# Reading a designed interface, one variant at a time

The target is the YcgL domain-containing protein DSZ28_05365, from Gammaproteobacteria. Every structure, contact and effect described here is computed by a structural model, likely but not confirmed by any measurement.

Target sequence: MKCFVYRSSRKPGAFLFVAERGEFSELPEALLKLFGTPEFSFEFPLTADRALKIGDAQEILEEIEKQGYFLQLPVEQEETGRR

Starting binder, the first parent: PSEEELEFERNLEELERYGGEYEGYRGFFAREASGPMRRAAALLDRLLESDSPEERRRIVREIRRTVREMSPEDRREFFRNLRDFHNIILPPPQ

Predicted complex (target, then binder):
Amino acid sequence: MKCFVYRSSRKPGAFLFVAERGEFSELPEALLKLFGTPEFSFEFPLTADRALKIGDAQEILEEIEKQGYFLQLPVEQEETGRR
Amino acid sequence: PSEEELEFERNLEELERYGGEYEGYRGFFAREASGPMRRAAALLDRLLESDSPEERRRIVREIRRTVREMSPEDRREFFRNLRDFHNIILPPPQ
Repeated sequence: MKCFVYRSSRKPGAFLFVAERGEFSELPEALLKLFGTPEFSFEFPLTADRALKIGDAQEILEEIEKQGYFLQLPVEQEETGRR
Repeated sequence: PSEEELEFERNLEELERYGGEYEGYRGFFAREASGPMRRAAALLDRLLESDSPEERRRIVREIRRTVREMSPEDRREFFRNLRDFHNIILPPPQ
């Protein structure tokens, strides 16, 4: 499937993945408010065997198919209070 | 050189090193862009398909030249998009 990636200006390191460009209607309103206005970054072919830093591609693909989006939260960073 | 510029150079060097190993990526950055941004995005797509280290070095030089033609706002957007790619996509085994 084709996957469209959006970054969050409000939460650096958070990303939103959707199957149709610009389609955020299935995202809960509260999550979209926390995420901020999505900023388009790039698109790529998502397959179950794609090597991704953010997690398992098959699980991400299945979640997009089930609910229309996948939300990646920022991983641990030094700015989150760790040293 | 700013931290953002240093990060961009590191990310670009990684793409040069692993070029054609990023198979299947299309429309990378370029779908809605115009001017130098569109040209740089097309060069990135070509870089990702190249299996020649010499060609990749030439493409990278042209990307740097094209980036210098961008407005400061467009440069920041281009750098962020490349950073996002690297934050999400795992490079091939070395």

## 1. R31E

Binder residue R31 sits in a loop, close to two target residues of the same charge, K2 and R21. It lies against R21 and forms a salt bridge with the target's E43. What happens when the change R31E reverses its charge?

Prediction: affinity is about the same, and the parent stays. E31 makes only slight contact with the target's R21, while the binder's A30 now rests on the target's F40. Perhaps losing the salt bridge is offset by losing the crowding of positive charges.

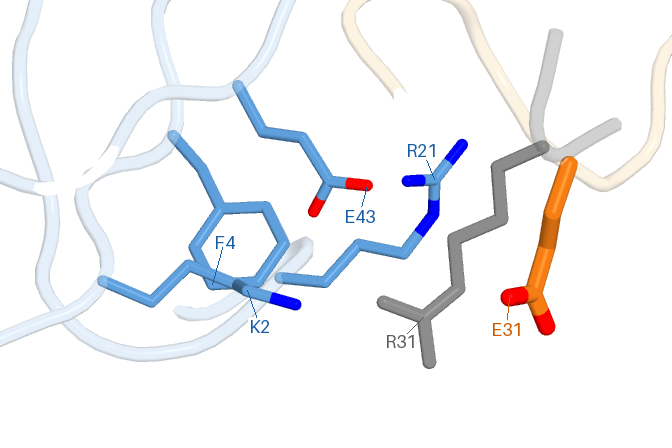
Close-up of R31E with target residues K2, F4, R21 and E43 in blue, the old side chain in gray and the new one in orange. Here and below, any dashes link polar atoms that lie close in one sampled model; the text follows the consensus of the predictions, so the two can differ.

## 2. R26V + R31E + P91L

The same R31E change returns with two others in the binder's loops. R26 lightly touches the target's E43, and P91 grazes the target's K53. Does the company it keeps alter the result?

Prediction: this variant outperforms the parent in silico and becomes the new parent. V26 lightly meets the target's F42, E43 and F44, E31 lies against R21, and L91 has no steady contact. Nearby, Y22 now rests on the target's R50, Y25 moves from R50 to E43, G27 pairs backbone to backbone with E43, and F29 lets go of F42. Since R31E alone is neutral, the gain probably needs R26V, P91L or the combination, but nothing here separates them.

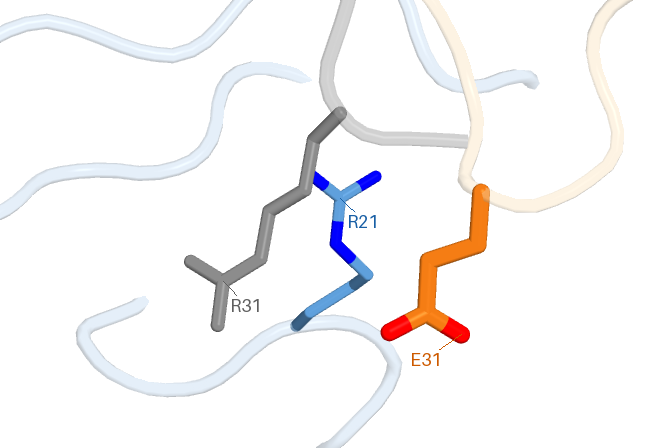
Close-up of R31E in the triple variant, with the old binder laid onto the new pose and target residue R21 shown.

## 3. E77Q

E77, on the binder's last helix, lightly touches the target's R7. Q is nearly the same size but carries no charge. Is the negative charge worth keeping beside an arginine?

Prediction: affinity is higher without it, and E77Q joins the parent. Q77 touches R7 as lightly as before, and A30 loses its contact with the target's F40. These contacts don't explain the gain; charge alone would suggest the opposite.

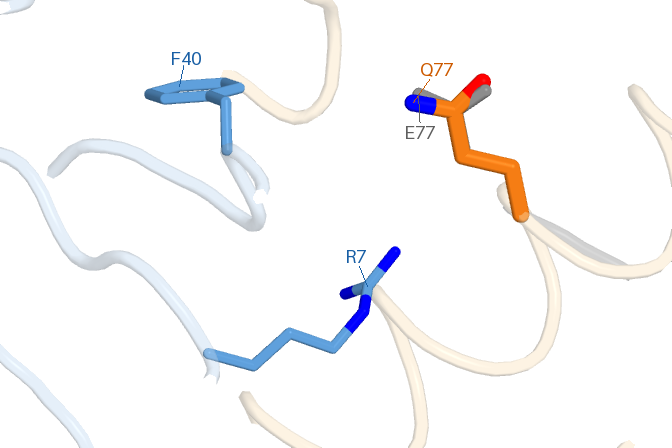
Close-up of E77Q with target residues R7 and F40.

## 4. Q77R + R80E + I88M

All three positions are on the last helix. Q77 grazes the target's R7, and R80 lies against it. I88 nestles among the target's F15, F17, F42 and I54, while its backbone pairs with that of K53. Can new charges and a more flexible hydrophobic side chain improve on this?

Prediction: the variant underperforms by a wide margin, so the parent is kept. R77 gains a salt bridge with the target's E39, and E80 gains one with R7 but sits near the like-charged E39. M88 keeps the backbone pairing and reaches V5, but loses F17. The new salt bridges evidently don't make up for whatever is lost, though the three effects can't be told apart.

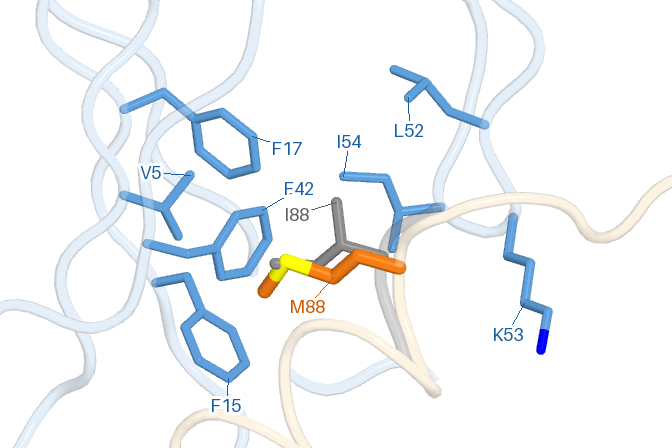
Close-up of I88M with target residues V5, F15, F17, F42, L52, K53 and I54.

## 5. Y22D + N87D + I88W

Y22, in a loop, rests on the target's R50. N87, on the last helix, lightly touches K53 and I54, next to I88 in its hydrophobic cluster. Would two acids near target lysine and arginine, plus a large aromatic ring, hold on more tightly?

Prediction: affinity is much lower, and the parent remains. D22 does form a salt bridge with R50, D87 touches what N87 did, and W88 keeps every I88 contact while adding the target's Q72. Yet E23 loses its backbone hydrogen bond to R50, and V26 loses F42. One possibility is that tryptophan is simply too bulky here, but the bundle leaves that open.

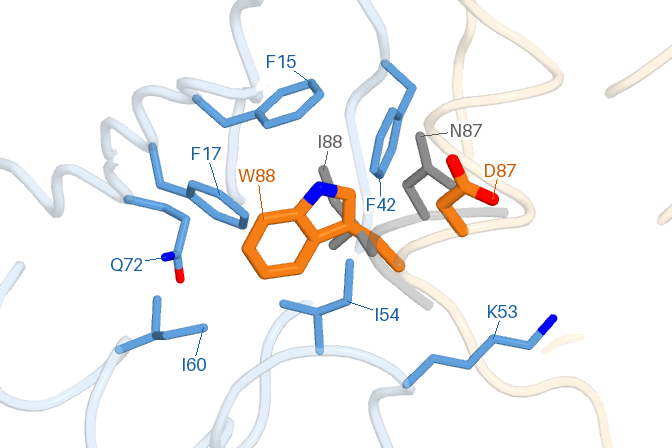
Close-up of I88W and N87D with target residues F15, F17, F42, K53, I54, I60 and Q72.

## 6. Y22K + R80E + I88Y

Here Y22, resting on the target's R50, becomes a lysine. R80, against R7, becomes an acid, and I88 becomes a tyrosine. Which matters more, the new charges or the contacts they replace?

Prediction: affinity is lower, and the parent holds. K22 finds no steady partner, plausibly because it shares R50's positive charge. E80 makes a salt bridge with R7, again near E39. Y88 keeps its backbone pairing with K53 but touches only F15 and I54 of the old cluster. A30, I89 and L91 gain contacts with the target's F40, L52 and A51, while E23, V26 and D84 each lose one. No single change can be blamed.

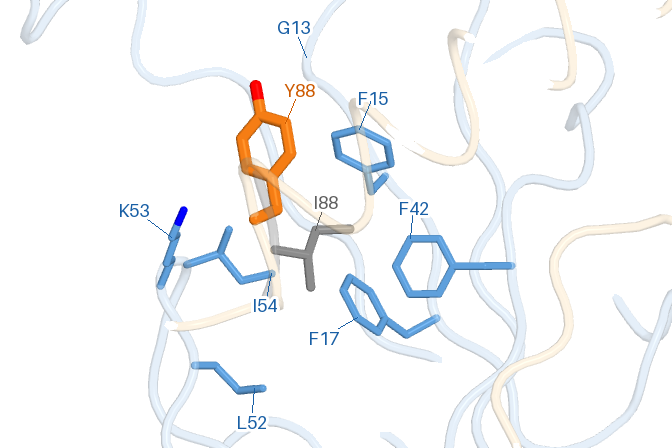
Close-up of I88Y with target residues G13, F15, F17, F42, L52, K53 and I54.

## 7. F29M + F85L + N87L

F29, in a loop, now only skims the target's R21 and F40. F85, on the last helix, presses against the target's F42, and N87 lightly touches K53 and I54. Can flexible aliphatic side chains do the same work?

Prediction: the variant falls far below the parent, which stays. M29 skims F40, L85 still meets F42, and L87 gains F15. N81 gains a hydrogen bond to the target's S41, but Y22 and E23 both lose their contacts with R50. Leucine's lack of an aromatic ring against F42 may contribute, though three changes arrive together.

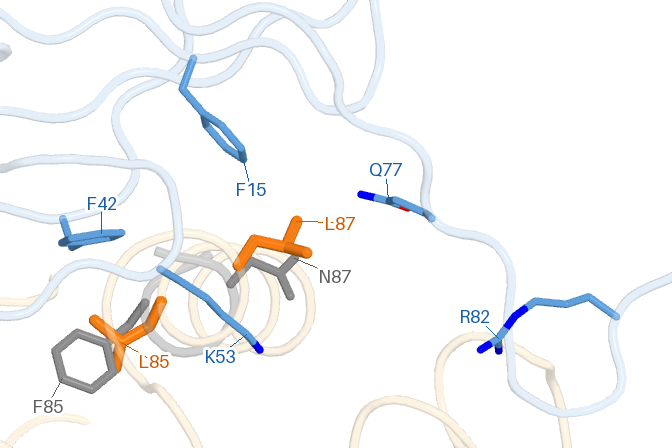
Close-up of N87L and F85L with target residues F15, F42, K53, Q77 and R82.

## 8. F28N + F85Q + N87M

Two binder phenylalanines, F28 in a loop and F85 on the helix, both press against the target's F42. What if both become polar, while N87 becomes a methionine?

Prediction: affinity drops sharply, and the parent is unchanged. The model can't place this variant reliably, so its new contacts can't be read. A likely reason is that polar side chains are poor replacements for aromatic ones beside F42.

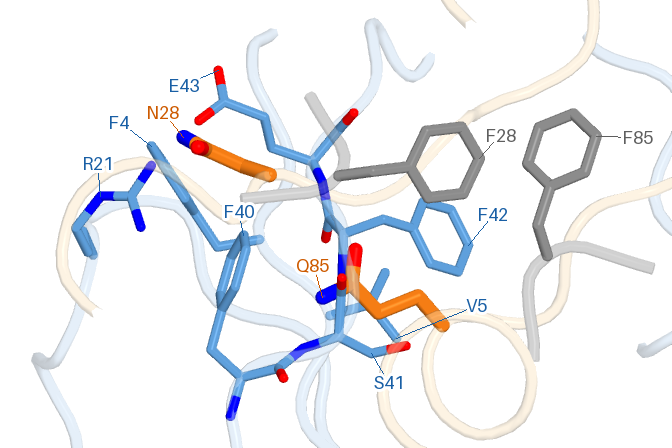
Close-up of F28N and F85Q, with the variant laid onto the earlier design's pose and target residues F4, V5, R21, F40, S41, F42 and E43 shown.

## 9. I88L

Now I88 changes alone. Leucine has the same atoms as isoleucine, branched differently. Is being hydrophobic enough among the target's F15, F17, F42 and I54?

Prediction: the variant underperforms the parent, which is retained. L88 keeps F15, F42 and I54 but loses F17, and its backbone now pairs with both K53 and I54. I89 gains contacts with L52 and K53, while L90 lets go of A51 and V26 of F42. With size and hydrophobicity so well matched, side-chain shape probably matters here.

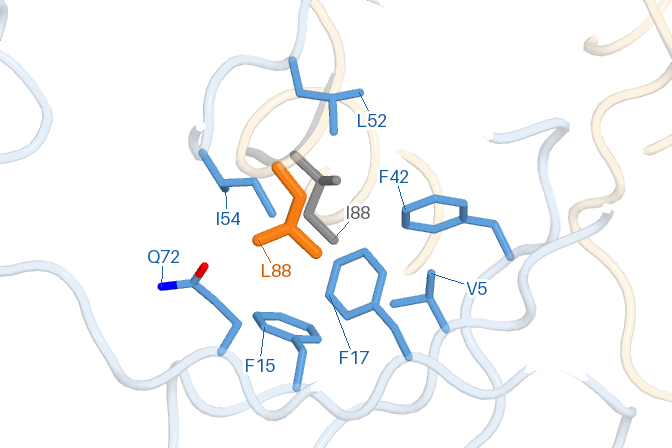
Close-up of I88L with target residues V5, F15, F17, F42, L52, I54 and Q72.

## 10. F29A

F29 is a large hydrophobic residue that only skims the target's R21 and F40. What does cutting it back to alanine cost?

Prediction: nothing, it seems; predicted affinity is higher, and F29A enters the parent. A29 skims the same two residues. Y22 adds a hydrogen bond to the target's R50, and A30 rests on F40 again, though V26 loses F42. Because F29 was making so little contact, its bulk was probably easy to give up.

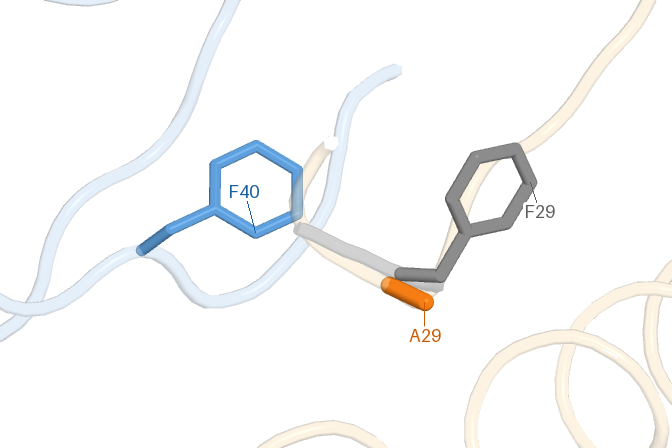
Close-up of F29A with target residue F40.

## 11. A29W + E31S + F85V

A29 skims the target's R21 and F40, E31 lies against R21, and F85 covers F42. Can a large ring at 29 make up for smaller side chains at the other two positions?

Prediction: affinity is much lower, and the parent stands. W29 lies against the target's E43, S31 hydrogen-bonds to R21, and V85 still reaches F42. L91 gains A51 and K53, and Y25 gains a backbone hydrogen bond to R50, but Y22 loses R50 entirely and Y25 loses E43. The smaller valine may cover F42 less well, but its share of the drop is unknown.

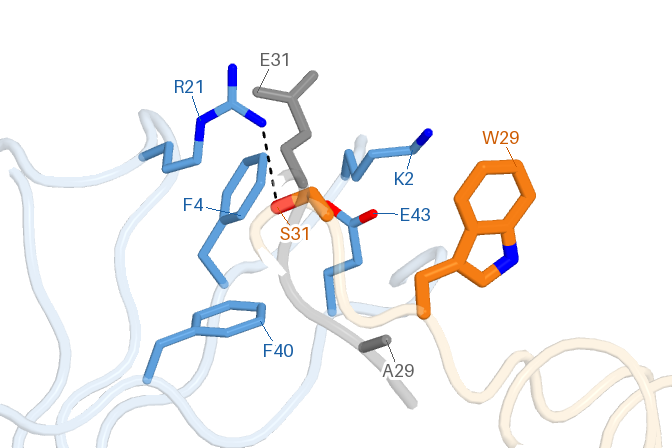
Close-up of A29W and E31S, with the old binder laid onto the new pose and target residues K2, F4, R21, F40 and E43 shown.

## 12. E31W

E31 rests against the target's R21, and its charge is opposite. Would a broad aromatic surface serve better, on its own?

Prediction: the variant underperforms badly, leaving the parent in place. W31 touches both R21 and F40, but Y25 loses E43 and A30 loses F40. The bulky ring probably gains its contact at its neighbors' expense.

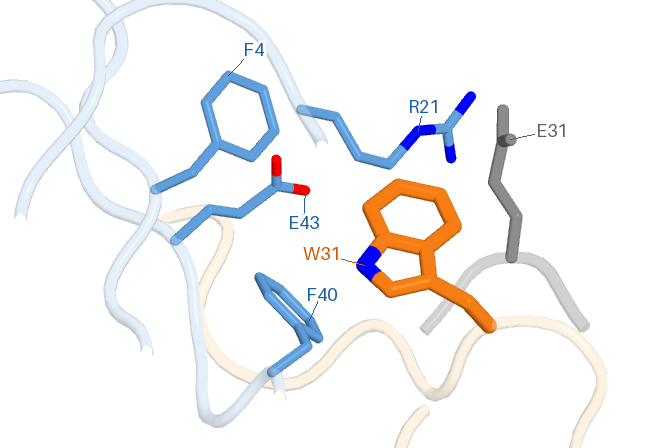
Close-up of E31W with target residues F4, R21, F40 and E43.

## 13. Q77E

This change restores the starting residue at 77, where Q77 lightly touches the target's R7. Does the earlier effect simply run backward?

Prediction: affinity is about the same, and the parent keeps its glutamine. E77 touches R7 just as lightly. The earlier gain may therefore be small, or depend on the rest of the design.

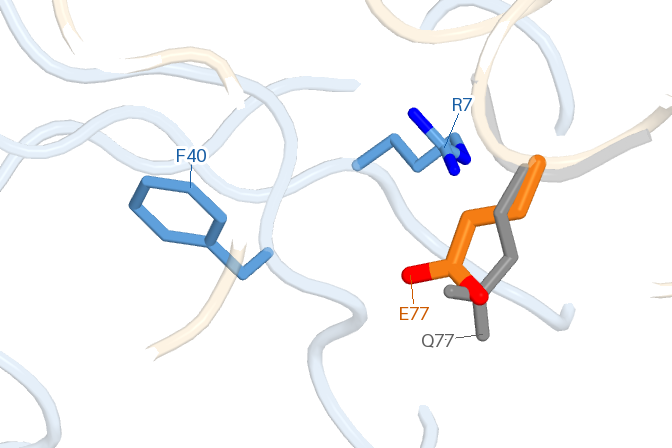
Close-up of Q77E with target residues R7 and F40.

## 14. Y25N

Y25, in a loop, lies against the target's E43. Can a small polar residue take its place?

Prediction: affinity is lower, and the parent stays. N25 makes only slight contacts, with the target's K2, E43, F44 and P45. Asparagine is smaller and has no ring, which probably leaves it less surface to offer.

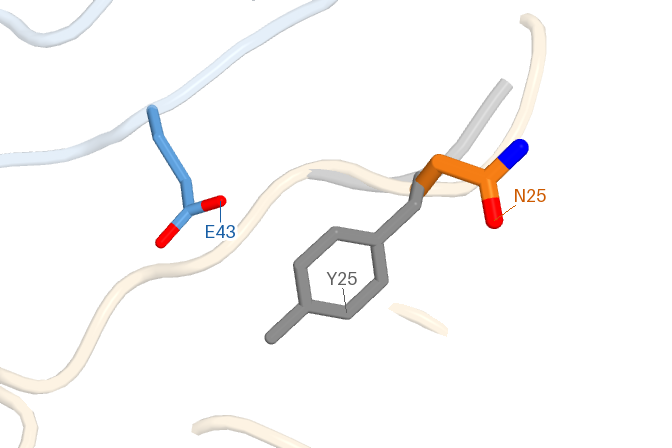
Close-up of Y25N with target residue E43.

## 15. Y25F + A30L + N87I

Y25F removes only a hydroxyl. A30, which rests on the target's F40, becomes larger, and N87, lightly touching K53 and I54, becomes hydrophobic. Does a greasier surface help?

Prediction: this variant does far worse than the parent, which is kept. F25 moves from the target's E43 to P45, L30 stays on F40, and I87 gains F15. Y22, however, loses both its contacts with R50. Added hydrophobic contact apparently doesn't compensate, and the culprit can't be singled out.

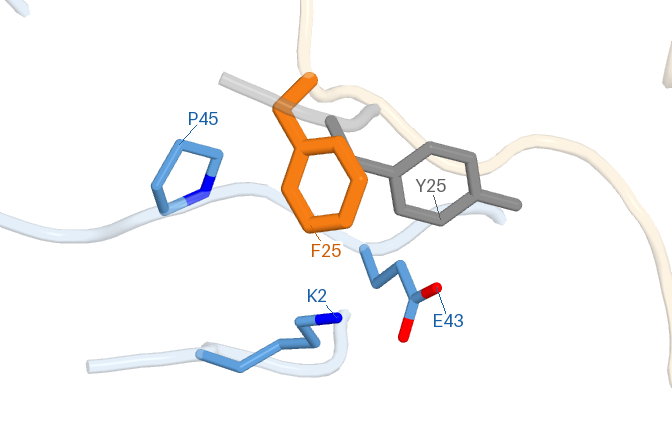
Close-up of Y25F with target residues K2, E43 and P45.

## 16. F85I

F85 has so far changed only in company. Alone, can isoleucine cover the target's F42 as well as phenylalanine does?

Prediction: no; affinity is much lower, and the parent remains. I85 still touches F42, and V26, I89 and L90 gain contacts with F42, L52 and K53. But Y22 loses R50, and Y25 loses E43. The missing aromatic ring is the likeliest reason.

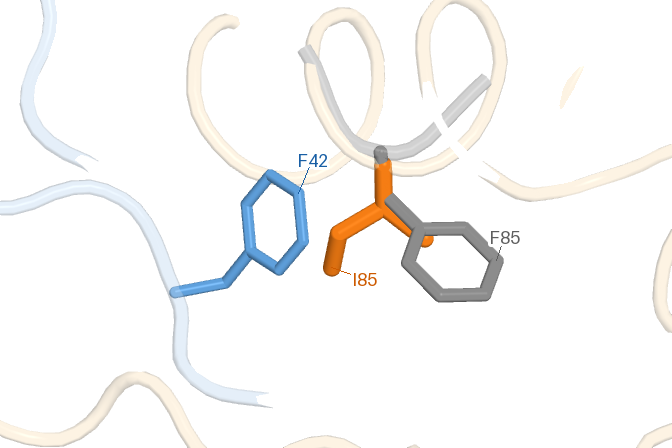
Close-up of F85I with target residue F42.

## 17. Q77M + R80F + L90Q

Q77 skims the target's R7, and R80 lies against it. L90, in the loop after the helix, touches A51, L52 and K53 and pairs backbone to backbone with A51. How much do these three side chains matter?

Prediction: affinity is about the same, so the parent stays. M77 and F80 keep their contacts with R7, and Q90 keeps all of L90's. Only Y22's hydrogen bond to R50 is lost. These positions may be tolerant, although opposing effects could also cancel.

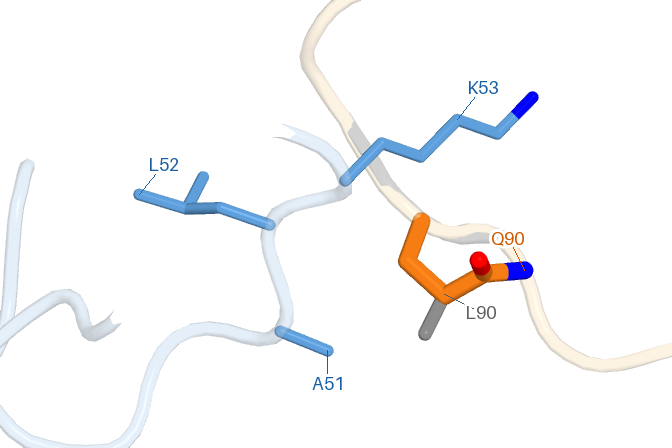
Close-up of L90Q with target residues A51, L52 and K53.

## 18. N81S

On the last helix, N81's side chain hydrogen-bonds to the target's R7 and to the backbone of S41, and also lies against S41. Serine can hydrogen-bond too. Is that enough?

Prediction: affinity is lower, and the parent is unchanged. S81 keeps every one of those contacts, so they don't explain the drop.

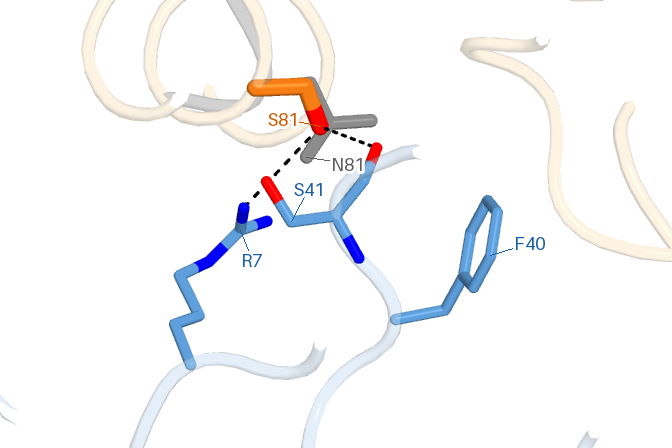
Close-up of N81S with target residues R7, F40 and S41.

## The final design

The last parent carries R26V, R31E, E77Q, F29A and P91L, and its predicted affinity is far higher than the starting design's.

Final binder: PSEEELEFERNLEELERYGGEYEGYVGFAAEEASGPMRRAAALLDRLLESDSPEERRRIVREIRRTVREMSPEDRRQFFRNLRDFHNIILLPPQ

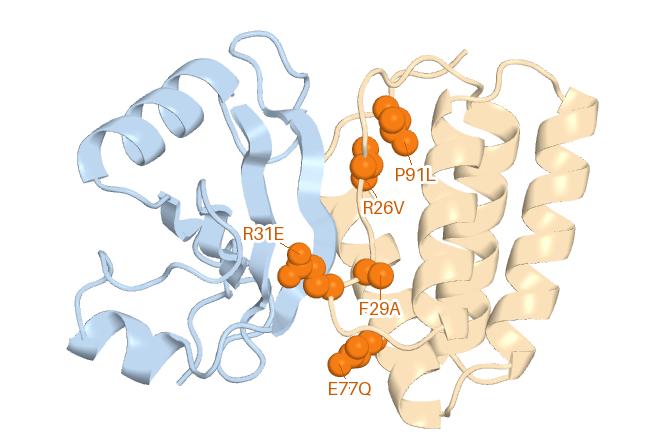
The whole final complex, with the target in pale blue, the binder in pale orange and the side chains that differ from the start as orange spheres.

## What this target wants from a binder

The predictions favor a last helix that sets hydrophobic side chains against the target's F15, F17, F42 and I54. Position 88 wants isoleucine: leucine alone lowers predicted affinity, and the variants with methionine, tryptophan or tyrosine also fall. Position 85 wants phenylalanine against F42, since isoleucine alone is much worse and every bundle replacing it fails. Asparagine is favored at 81, where even serine costs something. D84, untested here, offers a salt bridge to the target's R7.

In the loops, tyrosine suits 25 better than asparagine does, and Y22 is worth keeping near the target's R50, though its replacements were only tried in bundles. Position 29 favors a small residue over phenylalanine. Position 31 accepts glutamate beside R21 but not tryptophan. Positions 77, 80 and 90 look more forgiving, with the caution that both bundles containing R80E fall.

What to avoid, then, is polar or poorly shaped side chains facing the hydrophobic cluster, and bulk at 31. A new salt bridge or a longer list of contacts is no guarantee either: several variants gain them and still lose predicted affinity.